User: A histidine sits on a helix in the binding site of my target, Prefoldin subunit 1. How does this 63-residue minibinder meet it and the surrounding surface?

Target: MAAPVDLELKKAFTELQAKVMDTQQKVKLADLQIEQLTKTKKHAHLTDTEVMMLVDETRMYEGVGRMFILQPKGVIHNQLLEKQRIAEEKIKELEQKKSYLERSVKEAEDNIREMLMARRAQ

Starting binder: QERIDIEEDDDGLIRLRFIDDDGKVIKEIIADDDGTIIIAAYPDSDDDVEELAEALEEWREEQ

Predicted complex (target, then binder):
Amino acid sequence: MAAPVDLELKKAFTELQAKVMDTQQKVKLADLQIEQLTKTKKHAHLTDTEVMMLVDETRMYEGVGRMFILQPKGVIHNQLLEKQRIAEEKIKELEQKKSYLERSVKEAEDNIREMLMARRAQ
Amino acid sequence: QERIDIEEDDDGLIRLRFIDDDGKVIKEIIADDDGTIIIAAYPDSDDDVEELAEALEEWREEQ
Repeated sequence: MAAPVDLELKKAFTELQAKVMDTQQKVKLADLQIEQLTKTKKHAHLTDTEVMMLVDETRMYEGVGRMFILQPKGVIHNQLLEKQRIAEEKIKELEQKKSYLERSVKEAEDNIREMLMARRAQ
Repeated sequence: QERIDIEEDDDGLIRLRFIDDDGKVIKEIIADDDGTIIIAAYPDSDDDVEELAEALEEWREEQ
């Protein structure tokens, strides 16, 4: 009886350890992505602030690869607002992913605790 | 002589300024960290924008 119980518990701990390591890597990647998106959002906001200070007749260019396209101030403003909105949406998605990963690890930890409690009852 | 100054501010915006012999900024381009949006102030022609964009690209390759 002890040997079959020990093997099942050992497997559960091994699976938890792998899950924790995988989760830590995914959370680290999500944090890096959030940091970059936060920077992108801040830069787009600062650039929009400068755009809004310019006179309407200022020539404004949008870079597309190595091409530069003359654009109205209003078009550039709307593009910068959209860039911020997209970054915010992606940040929210990444934060939700992190919360899911944390709960998944906690559930695995709770399952192992239940296995230990069941063994003590025997 | 004329020169082009490039600097990254504390917020990561890249400012490229064309400065004449008197020390006056006569052309300016502002790019974000991915270079997708470039704002040119006081360019006389599309060639001025291209000149500043090329200088920015060279600066980024040296970083």

Reply: All structures and binding effects here are computed predictions rather than measurements. The histidine is target H43, and binder D32 and D33 rest against it. Binder strand 4 runs past target M60, Y61 and F68, while binder helix 1 also covers those aromatic rings. Each candidate carries mutations in the binder and is compared with the baseline, the best design so far.

User: What happens with I to M at position 38 and D to T at position 44?

Reply: The candidate ranks lower. Binder I38 originally touches target F68, and D44 makes a backbone hydrogen bond with target R59. The mutant cannot be placed reliably, so the cause is unclear.

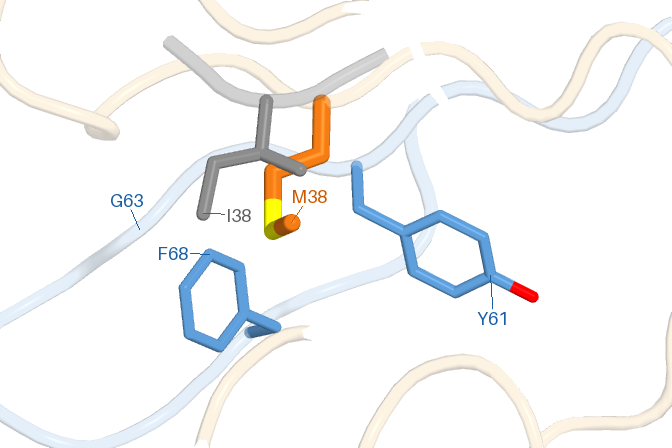
I to M at position 38 near target Y61, G63 and F68, with the old side chain gray, the new one orange and target residues blue. In every panel, a dashed line is a polar contact in that particular model; the discussion ignores those that don't recur across predictions.

User: And D to R at position 11 with E to P at position 57?

Reply: Predicted affinity is lower. Binder D11 and E57 start with salt bridges to target K42 and R66, respectively. Removing both acids and putting proline in a helix could each hurt, but no dependable binding geometry emerges.

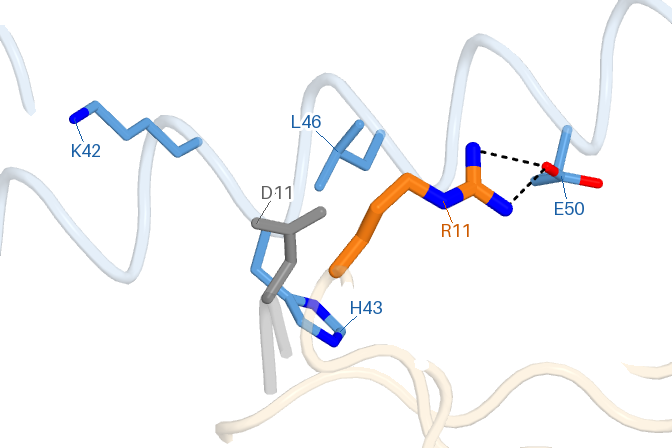
D to R at position 11, with target K42, H43, L46 and E50.

User: What about A to V at position 41 and V to I at position 49?

Reply: This pair ranks far higher and becomes the baseline. Where A41 only grazes target T58, V41 lies against target R59 and Y61 and forms a backbone-to-backbone hydrogen bond with R59. I49 keeps its predecessor's contacts with target Y61 and F68. Valine's preference for strands may help the pairing, but the binder also shifts, and neither mutation can take sole credit.

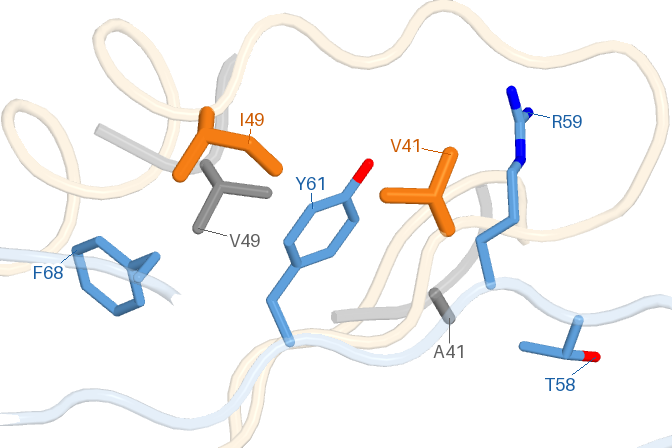
A to V at position 41 and V to I at position 49, with target T58, R59, Y61 and F68.

User: How does D to M at position 32 fare?

Reply: It is expected to enhance affinity and is carried forward. D32 touches target H43 and forms a salt bridge with K83. M32 gives up the bridge but nestles among target H43, A44, T47 and L80, suggesting that a flexible nonpolar chain suits this space between helices. Binder D33 also gains hydrogen bonds to target Q36 and T40.

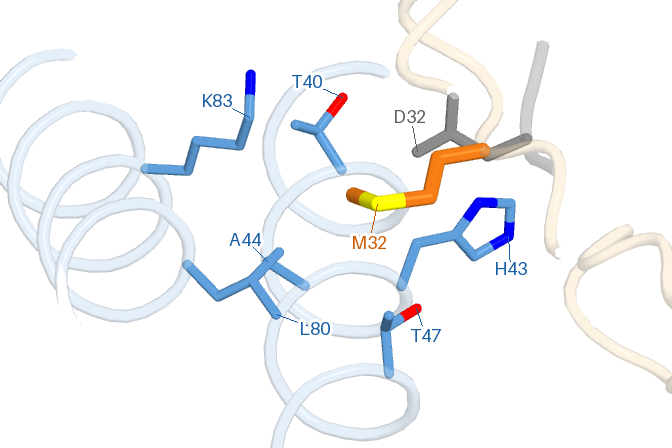
D to M at position 32 among target T40, H43, A44, T47, L80 and K83.

User: What of L to S at position 13 with M to S at position 32?

Reply: Predicted affinity is far lower. In the baseline, binder L13 covers target H43 and L46, and M32 also meets H43. Serine is probably too small and polar to replace that packing, though there is no trustworthy model of the new contacts.

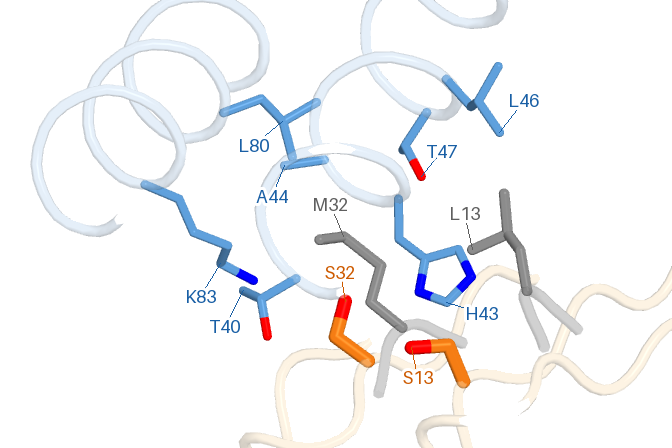
L to S at position 13 and M to S at position 32, with target H43, A44, L46, T47 and L80.

User: And R to L at position 15?

Reply: That is computed to be unfavorable. Binder R15 forms a salt bridge with target E50, which leucine hardly reaches. Binder R17 picks up a bridge to E50, apparently without making up the loss.

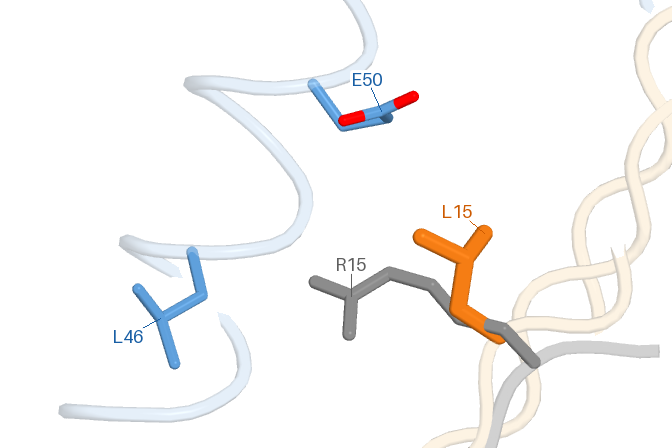
R to L at position 15 beside target L46 and E50.

User: What does Y to A at position 42 do?

Reply: It ranks lower. The binder's tyrosine leans on target L54, whereas alanine makes a backbone hydrogen bond to target R59 instead. The ring's nonpolar contact seems to be worth more.

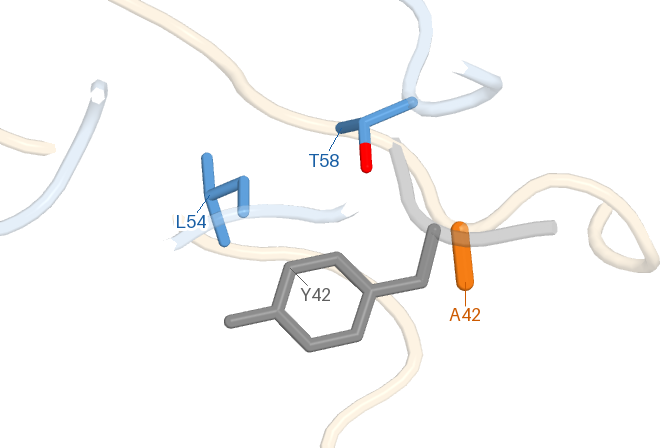
Y to A at position 42 beside target L54 and T58.

User: How about L to N at position 13?

Reply: It is expected to reduce affinity sharply. Asparagine touches and hydrogen-bonds to target H43 but loses leucine's contact with target L46. A polar amide is probably a poor substitute for hydrocarbon on this helix face.

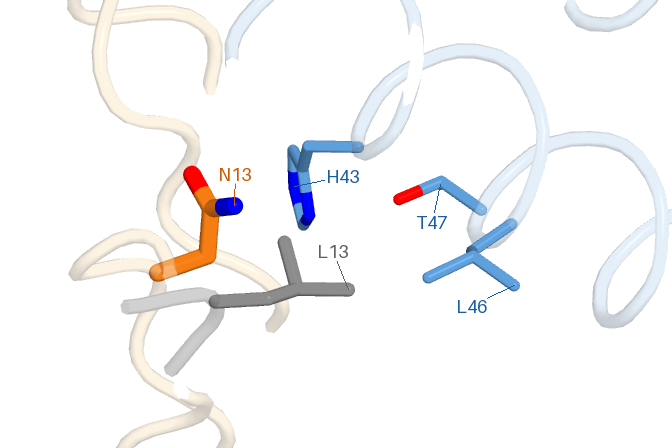
L to N at position 13, with target H43, L46 and T47.

User: And V to M at position 41?

Reply: The candidate ranks far lower. Methionine retains the backbone pairing with target R59 and the packing against R59 and Y61, so those contacts do not explain the drop. Binder D47 stops resting on R59, hinting that the longer chain disturbs its surroundings.

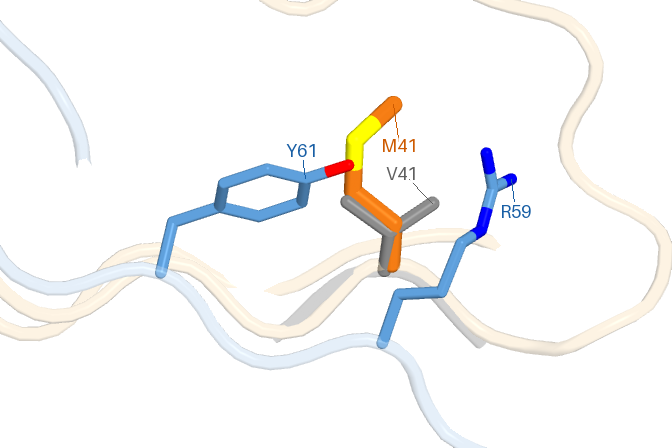
V to M at position 41 beside target R59 and Y61.

User: What comes of G to K at position 12 with L to E at position 13?

Reply: Together they are computed to be strongly unfavorable. Position 12 stays at the fringe of the interface. E13 keeps touching target H43 and hydrogen-bonds to T47, but loses L46. That fits a need for nonpolar packing, although replacing the glycine may also matter.

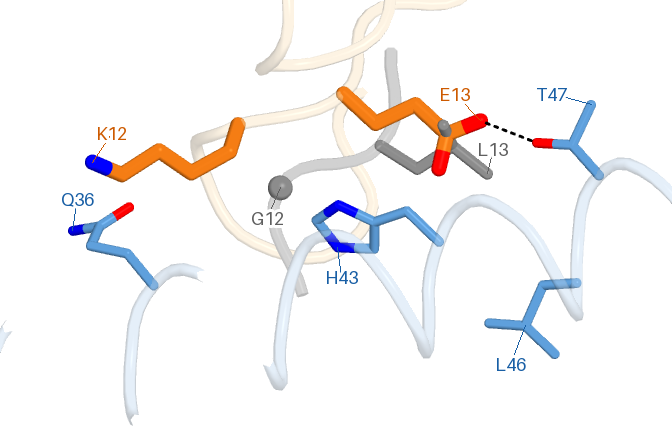
G to K at position 12 and L to E at position 13, with target Q36, H43, L46 and T47.

User: And D to V at position 9 with S to E at position 45?

Reply: Predicted affinity is essentially unchanged, and the baseline stays. Position 9 goes from skimming target L46 to skimming E50. Position 45 keeps its backbone hydrogen bond to target R59, and gains and losses elsewhere may cancel.

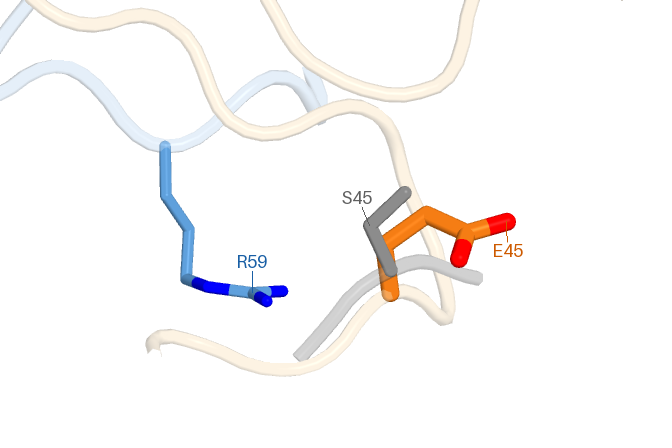
S to E at position 45 beside target R59.

User: What about D to L at position 46 and L to F at position 56?

Reply: This candidate ranks much lower. Binder position 46 only brushes target R59 either way. Binder L56 sits against target F68, but F56 finds no stable contact. The larger ring may fit poorly, though its effect is not isolated.

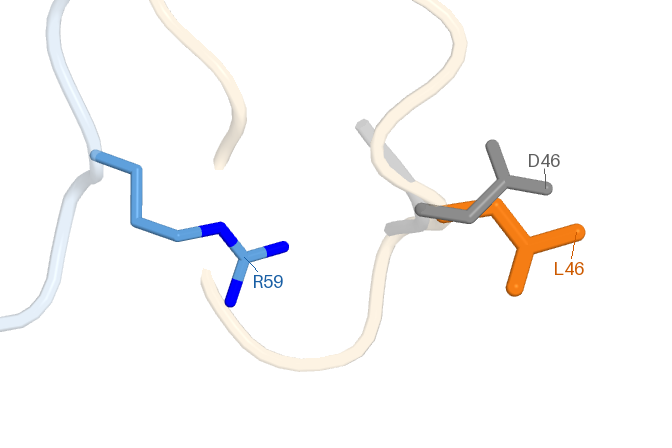
D to L at position 46 beside target R59.

User: How do E to N at position 28 and D to A at position 47 fare?

Reply: They are expected to reduce affinity greatly. N28 removes a negative charge near target E50. However, binder D47 packs against and bonds with target R59 and Y61, through a salt bridge and a hydrogen bond, and alanine keeps none of this. That loss is the likelier cause.

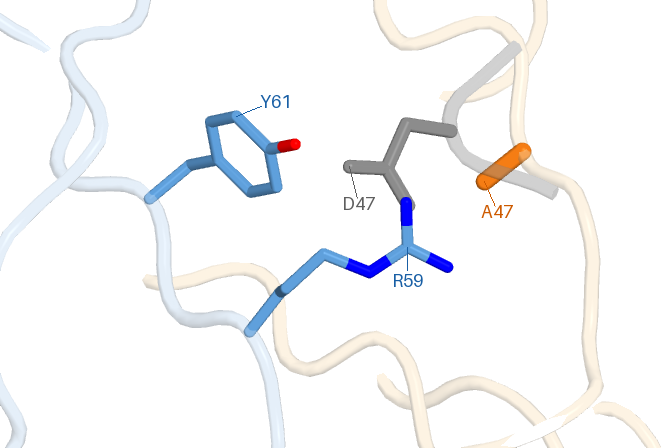
D to A at position 47 beside target R59 and Y61.

User: And D to Q at position 11 with D to N at position 33?

Reply: Predicted affinity is higher, making this the new baseline. Q11 keeps a backbone hydrogen bond to target H43 and adds packing against K42 and L46. N33 still lies against target K39, T40 and H43, with rearranged hydrogen bonds that now include the backbone of Q36. Neutral amides may suit this helix face, but their separate contributions are unknown.

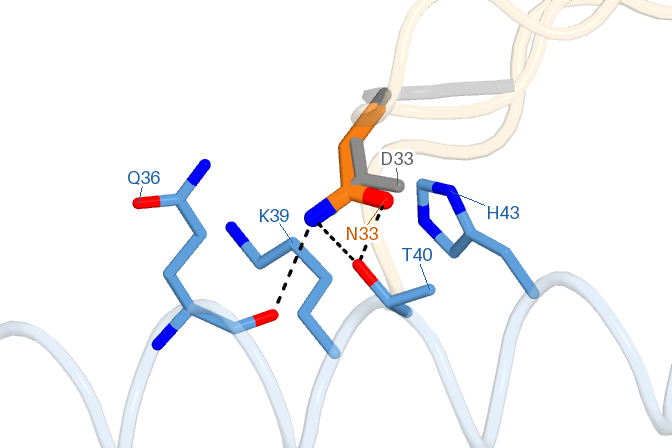
D to N at position 33, with target Q36, K39, T40 and H43.

User: What does S to Y at position 45 do?

Reply: It is computed to be highly unfavorable. The backbone hydrogen bond to target R59 survives, but binder V41 loses target Y61 and binder L56 loses target F68. Since glutamate appears tolerated here, the bulky ring may be what unsettles the packing.

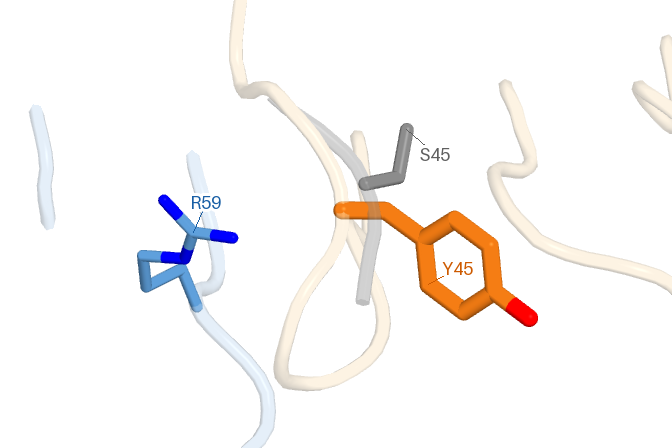
S to Y at position 45 beside target R59.

User: And I to V at position 39 with V to E at position 41?

Reply: The pair ranks lower. V39 preserves the backbone pairing with target Y61 and the packing against Y61 and F68. E41 adds a salt bridge to target R59 and a hydrogen bond to Y61, but binder D47 loses contacts with both. The two acids may compete for the same partners.

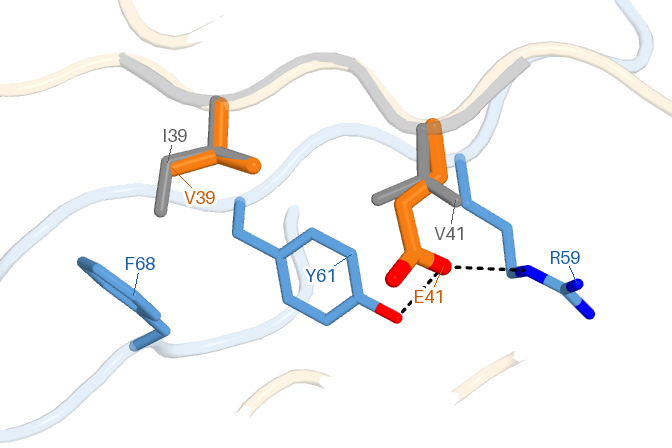
I to V at position 39 and V to E at position 41, with target R59, Y61 and F68.

User: How about E to K at position 28?

Reply: It ranks about level with the baseline and is not kept. Lysine replaces a like-charge encounter with target E50 by a salt bridge. The contacts do not explain why this brings no gain.

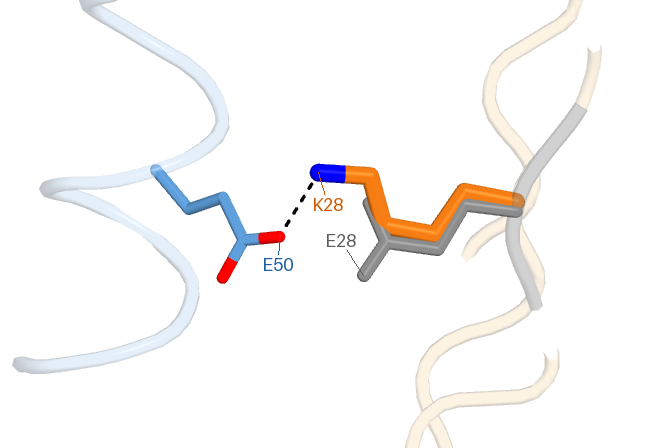
E to K at position 28 beside target E50.

User: What happens with M to Q at position 32?

Reply: Predicted affinity is much lower. Glutamine stays against target H43 and hydrogen-bonds to its backbone and to T47, but loses methionine's contacts with target A44 and L80. The side chains are similar in length, so nonpolar character is probably what counts.

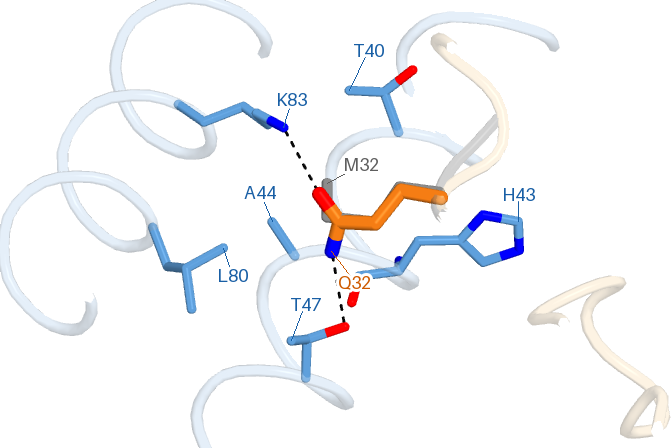
M to Q at position 32 among target T40, H43, A44, T47, L80 and K83.

User: And V to Q at position 41?

Reply: That ranks far lower. Glutamine loses valine's backbone pairing with target R59 and its packing against Y61, only skirting T58 and R59. Binder D47 also loses contacts, as it does with methionine or glutamate here, suggesting that long side chains fit badly.

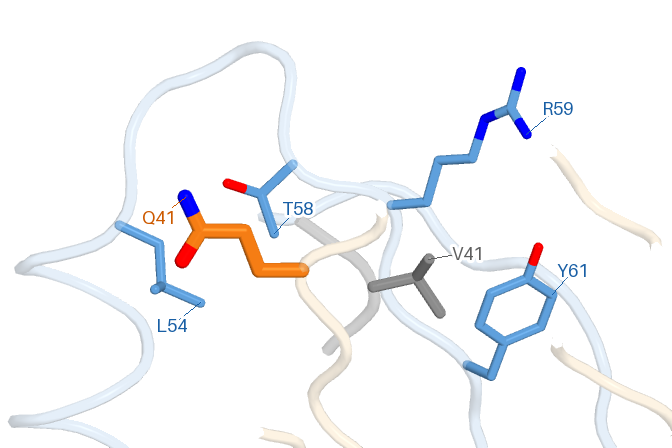
V to Q at position 41, with target L54, T58, R59 and Y61.

User: Which design is best overall, and what does this target want?

Reply: The best ranks far higher than the start. It combines D to Q at position 11, D to M at position 32, D to N at position 33, A to V at position 41 and V to I at position 49.

Final binder: QERIDIEEDDQGLIRLRFIDDDGKVIKEIIAMNDGTIIIAVYPDSDDDIEELAEALEEWREEQ

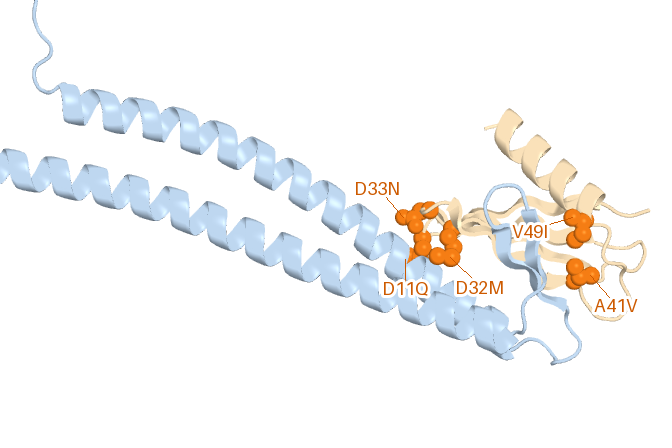
The whole final complex, with the target pale blue, the binder pale orange and side chains that differ from the start as orange spheres.

The predictions favor a binder strand whose I37, I39 and V41 pair backbones with target G63, Y61 and R59, with compact, branched valine at position 41. Nearby, binder D47 engages target R59 and Y61, binder Y42 covers target L54, and nonpolar binder I49 and L56 meet target F68.

Around target H43, they favor nonpolar leucine and methionine at binder positions 13 and 32, amides at 11 and 33 taken together, and arginine at 15 facing target E50. They disfavor polar residues at 13 or 32, long chains at 41 and tyrosine at 45. An added hydrogen bond or salt bridge is not expected to help when it costs existing packing.